The site on the PTS EIIA type-1 domain of the Bacillus subtilis beta-glucoside-specific EIIBCA component posed a mixed chemical problem. A binder had to cover leucine, valine and phenylalanine side chains while accommodating the histidines, aspartates and lysines among them. All structures and binding effects described here were computed, not measured.

Target sequence: DGVFSAGVMGKGFAIEPEEGEVVSPVRGSVTTIFKTKHAIGITSDQGAEILIHIGLDTVKLEGQWFTAHIKEGDKVAPGDPLVSFDLEQIKAAGYDVITPVIVTN

Starting 93-residue minibinder: SRILNYRVNVEYDKKTLDIIPIVEADGEKVDESDAKVDPTPGNMFLVTLPDPSGRRHFVVVDLAKLEKSPNGTVTRSGDEVRFTVDLSVVVND

Predicted structure:
Amino acid sequence: DGVFSAGVMGKGFAIEPEEGEVVSPVRGSVTTIFKTKHAIGITSDQGAEILIHIGLDTVKLEGQWFTAHIKEGDKVAPGDPLVSFDLEQIKAAGYDVITPVIVTN
Amino acid sequence: SRILNYRVNVEYDKKTLDIIPIVEADGEKVDESDAKVDPTPGNMFLVTLPDPSGRRHFVVVDLAKLEKSPNGTVTRSGDEVRFTVDLSVVVND
């Protein structure tokens, strides 16, 4: 449902989540996680830098309804849980939960 | 293909996490419900831009690169960050 442009900054896809959990799409390490937990950076073993951004404008929730299961420096494999979020509460508060997954390099 | 031109102006306060975007698409102001700017790790921002076709475009703006680019400006004062960027999106329908 989401679409990214192959324009200025990278290529990826967007997920419309049906469950309140984001898992790693790759083997690699967590390079960053934003303080409000809604955005995660991963560097894959092959050197791809991946941004996973849960919802739009969700920084405004100030971390409410987000729980991180990883920290910077953690190694991850495909399917490893990264962040859990309360999908229904976030949607009920009026936020779009579309989740872009973008290669940034 | 078509080219969509956007101007994105953002005021962001790192302490409060307040972010105020103003986005223009081909010279016309975009409603706040249609365009979003989200801070992300690494001095970057996720910019979500409307397309007249009903699609959305997701663009990552890296402030370190923007500072070296003629396409915009970055100003920092304390916890406040302001930037302006001109973006062109090429759509291949």
């Amino acid at each position: 449902d989401g679409v990214f442009s192959a324009g200025v900054m990278g290529k990826g896809f967007a997920i419309e989540p049906e469950e309140g959990e984001v898992v790693s799409p790759v083997r690699g390490s967590v390079t960053t996680i934003f303080k409000t937990k809604h955005a995660i950076g991963i560097t894959s073993d092959q050197g791809a830098e991946i941004l996973i951004h849960i919802g739009l404008d969700t920084v405004k929730l100030e971390g409410q309804w987000f729980t991180a299961h990883i920290k910077e420096g953690d190694k991850v494999a495909p399917g490893d849980p990264l962040v859990s979020f309360d999908l229904e509460q976030i949607k009920a508060a009026g936020y779009d939960v579309i989740t872009p997954v973008i290669v940034t390099n | 293909s078509r080219i969509l031109n956007y101007r994105v102006n953002v005021e962001y306060d790192k302490k409060t996490l307040d972010i105020i975007p103003i986005v223009e698409a081909d010279g016309e102001k975009v409603d706040e419900s249609d365009a979003k700017v989200d801070p992300t790790p690494g001095n970057m921002f996720l910019v979500t831009l409307p397309d007249p076709s009903g699609r959305r475009h997701f663009v990552v703006v890296d402030l370190a690169k923007l500072e070296k680019s003629p396409n915009g400006t970055v100003t920092r004062s304390g916890d406040e960050v302001r930037f302006t960027v001109d973006l062109s999106v090429v759509v291949n329908d």

The binder's third strand, from Lys36 to Pro41, lay against target Phe34, Leu51, His53, Leu56 and Asp57. On its fifth strand, Phe58 and Val60 covered a patch that included target Ile98, Pro100 and Ile102. Each candidate was made by editing the parent sequence, meaning the best binder up to that point.

## Candidate 1

Asp38 to Thr with Thr40 to Phe greatly reduced predicted binding. Binder Asp38 had rested against target His53 and Leu56 and hydrogen-bonded to the backbone of target Asp57, while Thr40 had touched target Leu51. The edited binder could not be placed reliably, so its contacts were unknown.

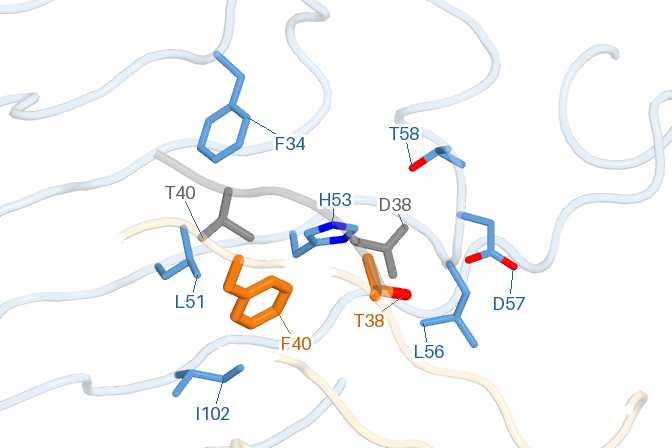
Asp38 to Thr and Thr40 to Phe, with old side chains gray, new ones orange, and target residues including Leu51, His53 and Asp57 blue. These views use one predicted model apiece and draw its polar contacts as dashes; the text follows the consensus of the predictions, so the two can differ.

## Candidate 2

Leu17 to Gly came out behind in the prediction. The leucine, on the second strand, had leaned on target Lys35 and Val59, whereas glycine made no lasting contact and the binder shifted. The side chain probably helped brace this part of the interface.

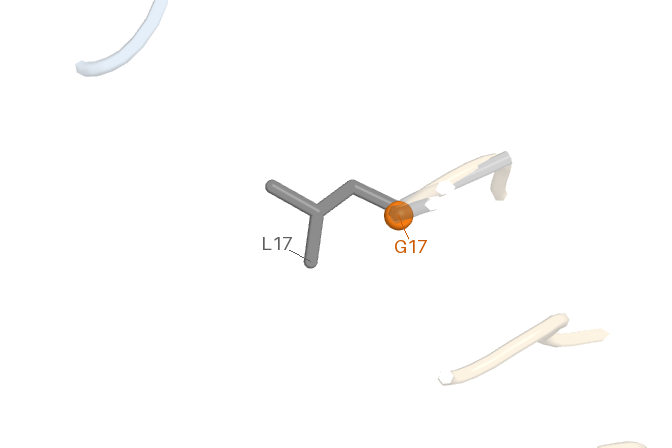
Leu17 to Gly, with the old binder overlaid on the new pose.

## Candidate 3

With Asp26 to Glu and Thr40 to Ala, predicted affinity rose. Loop position 26 had no stable target contact before or after, and Ala40 met target Leu51 as threonine had, so these contacts did not explain the gain. Both edits entered the parent sequence.

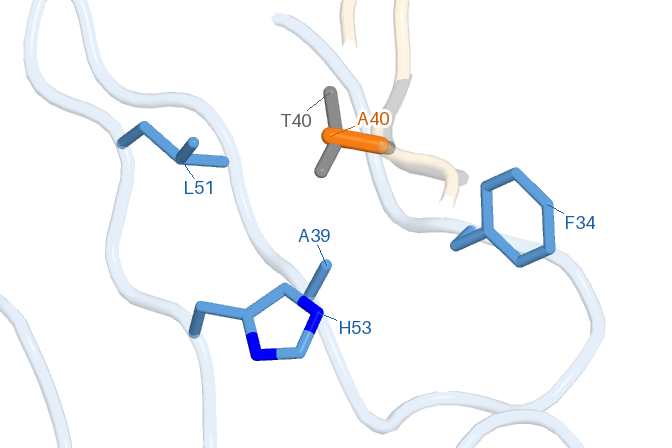
Thr40 to Ala beside target Phe34, Ala39, Leu51 and His53.

## Candidate 4

Reverting Ala40 to Thr left predicted binding essentially unchanged. Either side chain reached target Leu51, suggesting that the earlier gain did not depend on alanine. The parent sequence kept Ala40.

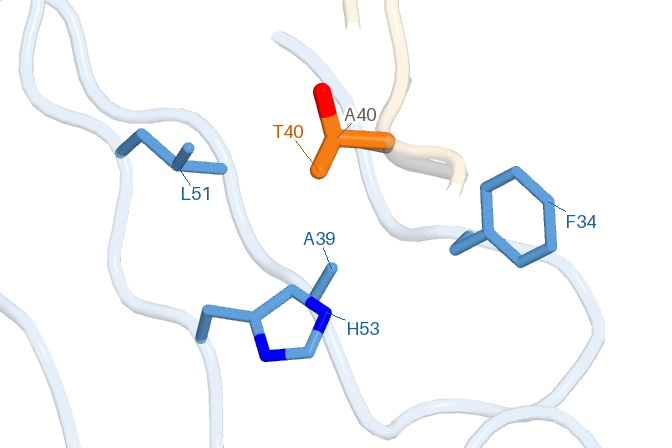
Ala40 to Thr beside target Phe34, Ala39, Leu51 and His53.

## Candidate 5

Glu32 to Tyr with Ser53 to Lys was disfavored by the calculation. Neither loop position engaged the target in either form. Elsewhere, salt bridges from binder Lys36 to target Asp57 and from binder Arg55 to target Asp1 disappeared, but other contacts formed, leaving the cause uncertain.

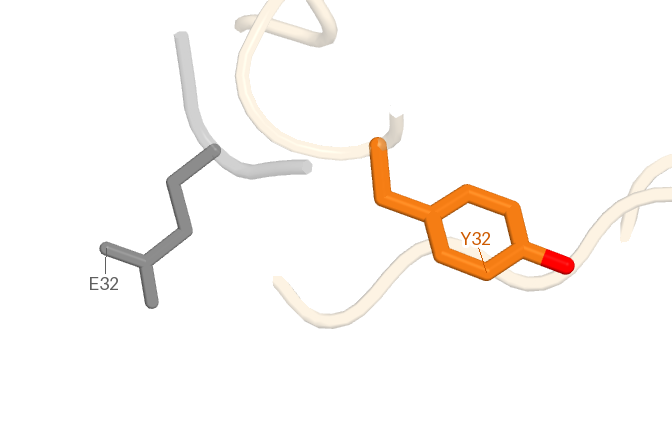
Glu32 to Tyr, with the old binder overlaid on the new pose.

## Candidate 6

Val89 to Trp made no appreciable difference to predicted binding. This seventh-strand position exchanged contact with target Val3 for contact with target Phe4, apparently an even trade of nonpolar surface. Valine was retained.

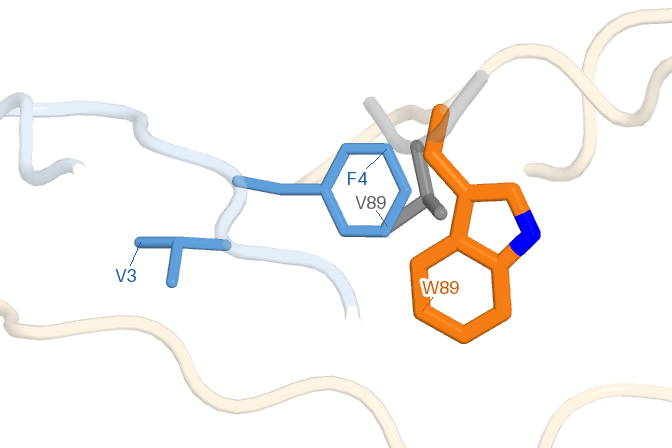
Val89 to Trp near target Val3 and Phe4.

## Candidate 7

Ser33 to Lys with Ser53 to Lys was predicted to boost binding slightly. Neither the serines nor the lysines in these loops held a persistent target contact, so the small gain had no evident structural cause. Both lysines were carried forward.

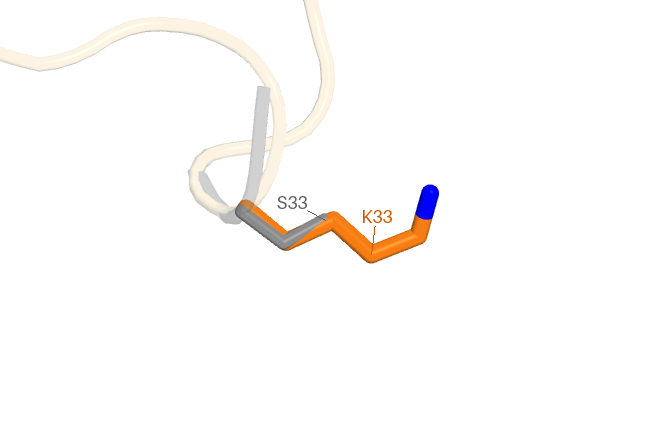
Ser33 to Lys in close-up.

## Candidate 8

After Ala25 to Leu and Asp62 to Thr, predicted affinity stayed about level. These positions, on the second and fifth strands, lacked stable target contacts before and after. Neither edit was kept.

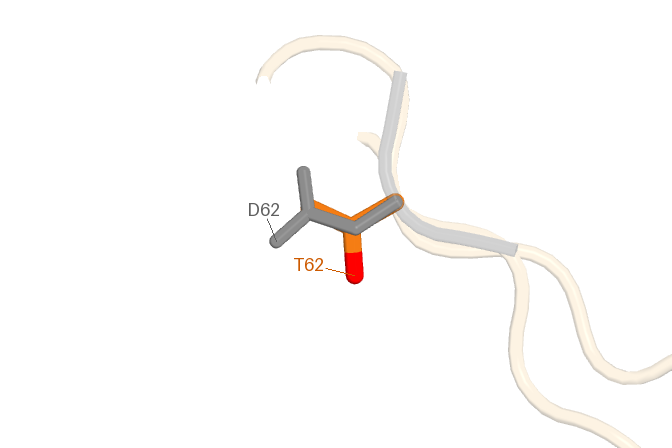
Asp62 to Thr in close-up.

## Candidate 9

With Asp38 to Tyr and Val90 to Thr, predicted affinity fell sharply. Tyrosine lay against target Leu56 and Asp57 but lacked the aspartate's hydrogen bond and its contact with target His53. Binder Thr90 only grazed target Val3. The binder moved, and its Leu17 lost hold of target Phe34, Lys35 and Val59. The bulky ring was the likelier cause, although it was not tested alone.

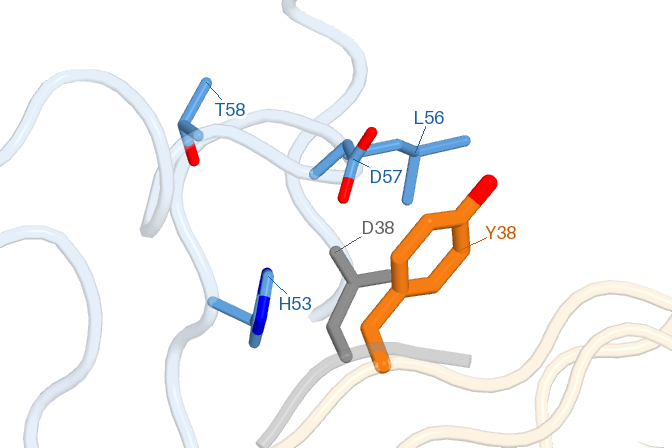
Asp38 to Tyr among target His53, Leu56, Asp57 and Thr58.

## Candidate 10

Lys36 to Met with Pro39 to Arg came out far behind in the prediction. Methionine still touched target Leu56 but could not replace the salt bridge to target Asp57. Arginine kept proline's contact with target Phe34 and the backbone hydrogen bond to target His38, and added one to target His53, yet left target Val59. The binder shifted and its Leu17 again disengaged. Either edit could have been responsible.

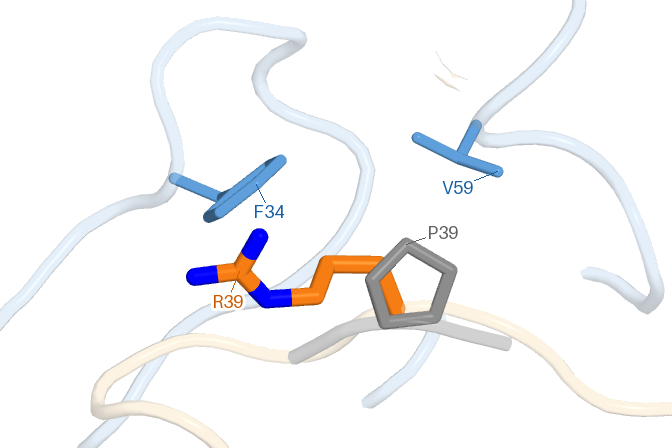
Pro39 to Arg beside target Phe34 and Val59.

## Candidate 11

Lys36 to His improved predicted binding. Histidine preserved the packing against target Leu56 and Asp57 and replaced the salt bridge to Asp57 with a hydrogen bond. A compact polar ring may have suited this junction of nonpolar and acidic surface better than a long, flexible lysine. His36 joined the parent sequence.

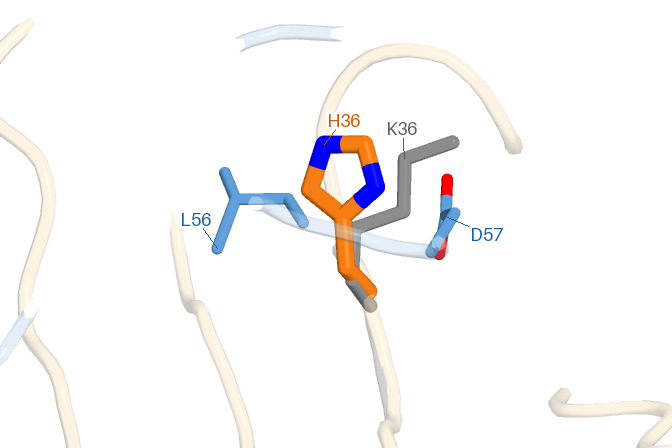
Lys36 to His beside target Leu56 and Asp57.

## Candidate 12

His36 to Ala with Met44 to Arg was predicted to diminish binding greatly. Alanine touched target Leu56 but no longer reached target Asp57. On the fourth strand, where methionine had rested on target Thr104, arginine hydrogen-bonded to it and formed a salt bridge with target Glu49, while binder Leu46 parted from target Pro100. The new polar contacts apparently did not offset the losses, though the edits were not separated.

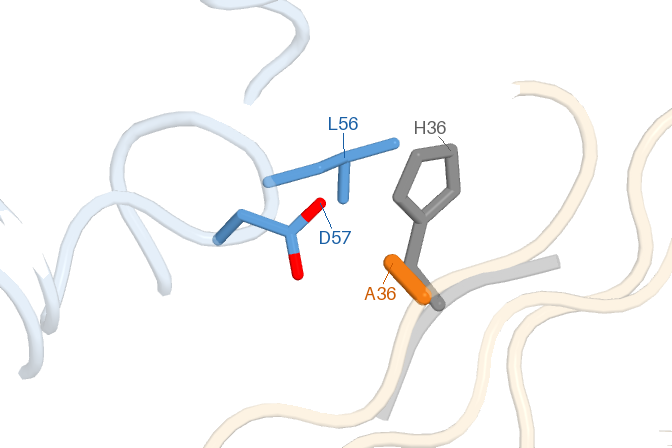
His36 to Ala beside target Leu56 and Asp57.

## Candidate 13

Asn9 to Asp with His36 to Lys reduced predicted binding. First-strand position 9 stayed out of the interface, and lysine restored the salt bridge to target Asp57. The result fitted the preference for histidine in candidate 11, although binder Asp9 may have contributed.

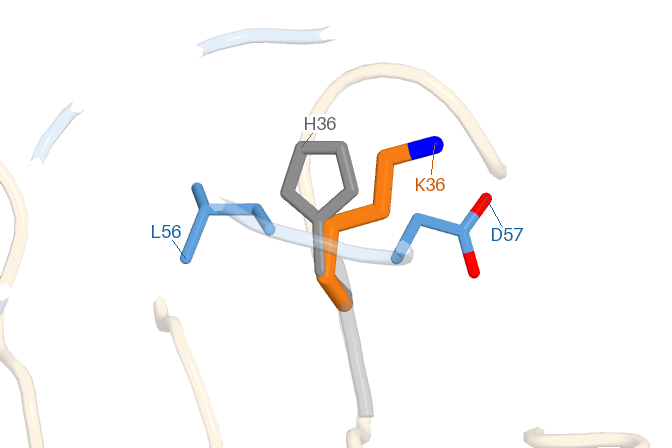
His36 to Lys beside target Leu56 and Asp57.

## Candidate 14

His57 to Asn came out roughly even in the prediction. On the fifth strand, histidine had touched target Gly2; in a shifted pose, asparagine met target Gly7 and hydrogen-bonded to the backbone of target Val8. This target loop seemed to accept either arrangement, and histidine stayed.

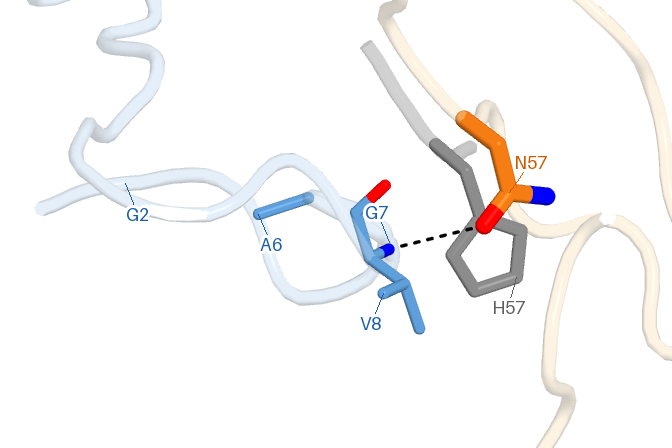
His57 to Asn near target Gly2, Ala6, Gly7 and Val8.

## Candidate 15

Arg56 to Glu left predicted binding about the same. The charge reversal removed a salt bridge to target Asp96 and most of the contact with target Ile98. Either these added little or new contacts elsewhere compensated, such as binder Phe58 against target Leu56. The parent sequence kept arginine.

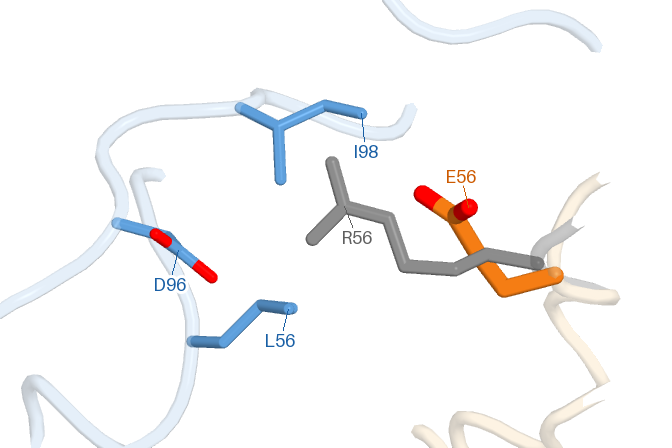
Arg56 to Glu near target Leu56, Asp96 and Ile98.

## Candidate 16

Ala40 to Thr, now in a parent sequence with His36 and the added lysines, was neither favored nor disfavored by the calculation. The binder shifted, but its residue 40 still lay against target Leu51. Alanine remained.

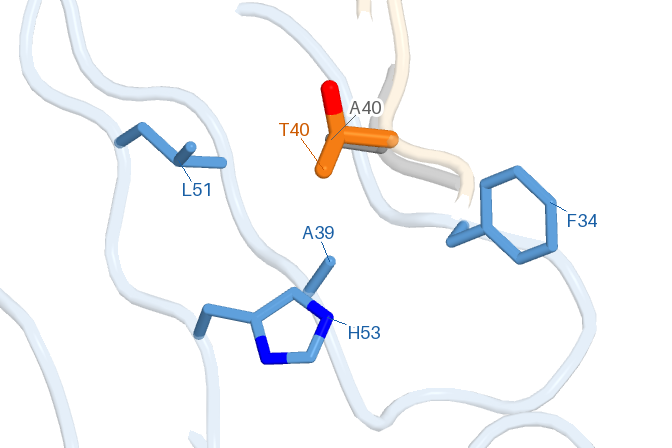
Ala40 to Thr with target Phe34, Ala39, Leu51 and His53.

## Candidate 17

Asp38 to His with Pro39 to Trp was strongly disfavored by the calculation. The original pair had fitted against target Phe34, His53, Leu56 and Val59, with hydrogen bonds to target Asp57 and His38. Larger rings may have crowded this stretch, but no dependable model of the complex emerged to show it.

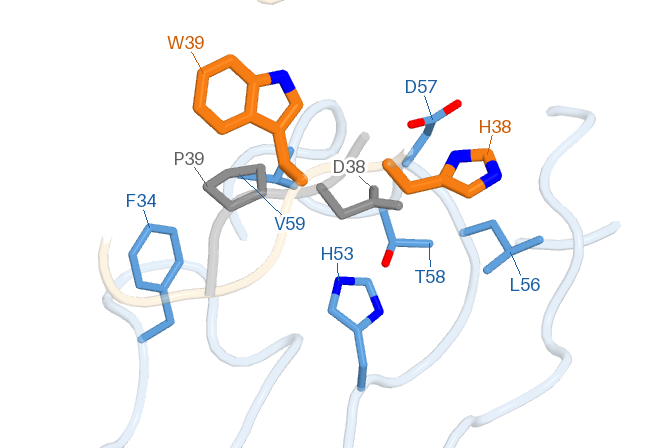
Asp38 to His and Pro39 to Trp with target Phe34, His53, Leu56, Asp57 and Val59.

## The resulting design

Candidate 11 was the best overall, with predicted binding greatly improved over the start. It carried Asp26 to Glu, Ser33 to Lys, Lys36 to His, Thr40 to Ala and Ser53 to Lys, and its interface was modelled with confidence.

Final sequence: SRILNYRVNVEYDKKTLDIIPIVEAEGEKVDEKDAHVDPAPGNMFLVTLPDPKGRRHFVVVDLAKLEKSPNGTVTRSGDEVRFTVDLSVVVND

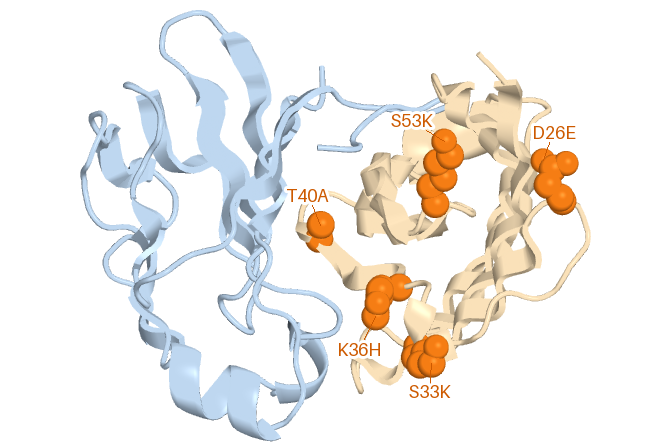
The final complex, with the target pale blue, the binder pale orange and side chains changed from the start as orange spheres.

The predictions favored a binder whose third strand fitted closely across the site: histidine at 36 to hydrogen-bond with target Asp57, a short polar aspartate at 38 beside target His53, proline at 39 against target Phe34 and Val59, and a small alanine or threonine at 40 over target Leu51. Nonpolar binder Leu17 supported this fit. Binder Pro41, Met44, Leu46, Phe58 and Val60 supplied further nonpolar packing, though none was edited alone, while positions 56, 57 and 89 tolerated the replacements tried.

The calculations argued against stripping the side chain from binder position 17. They also suggested avoiding bulky residues at 38 to 40 and side chains at 36 unable to bond with target Asp57, although that evidence came only from paired edits.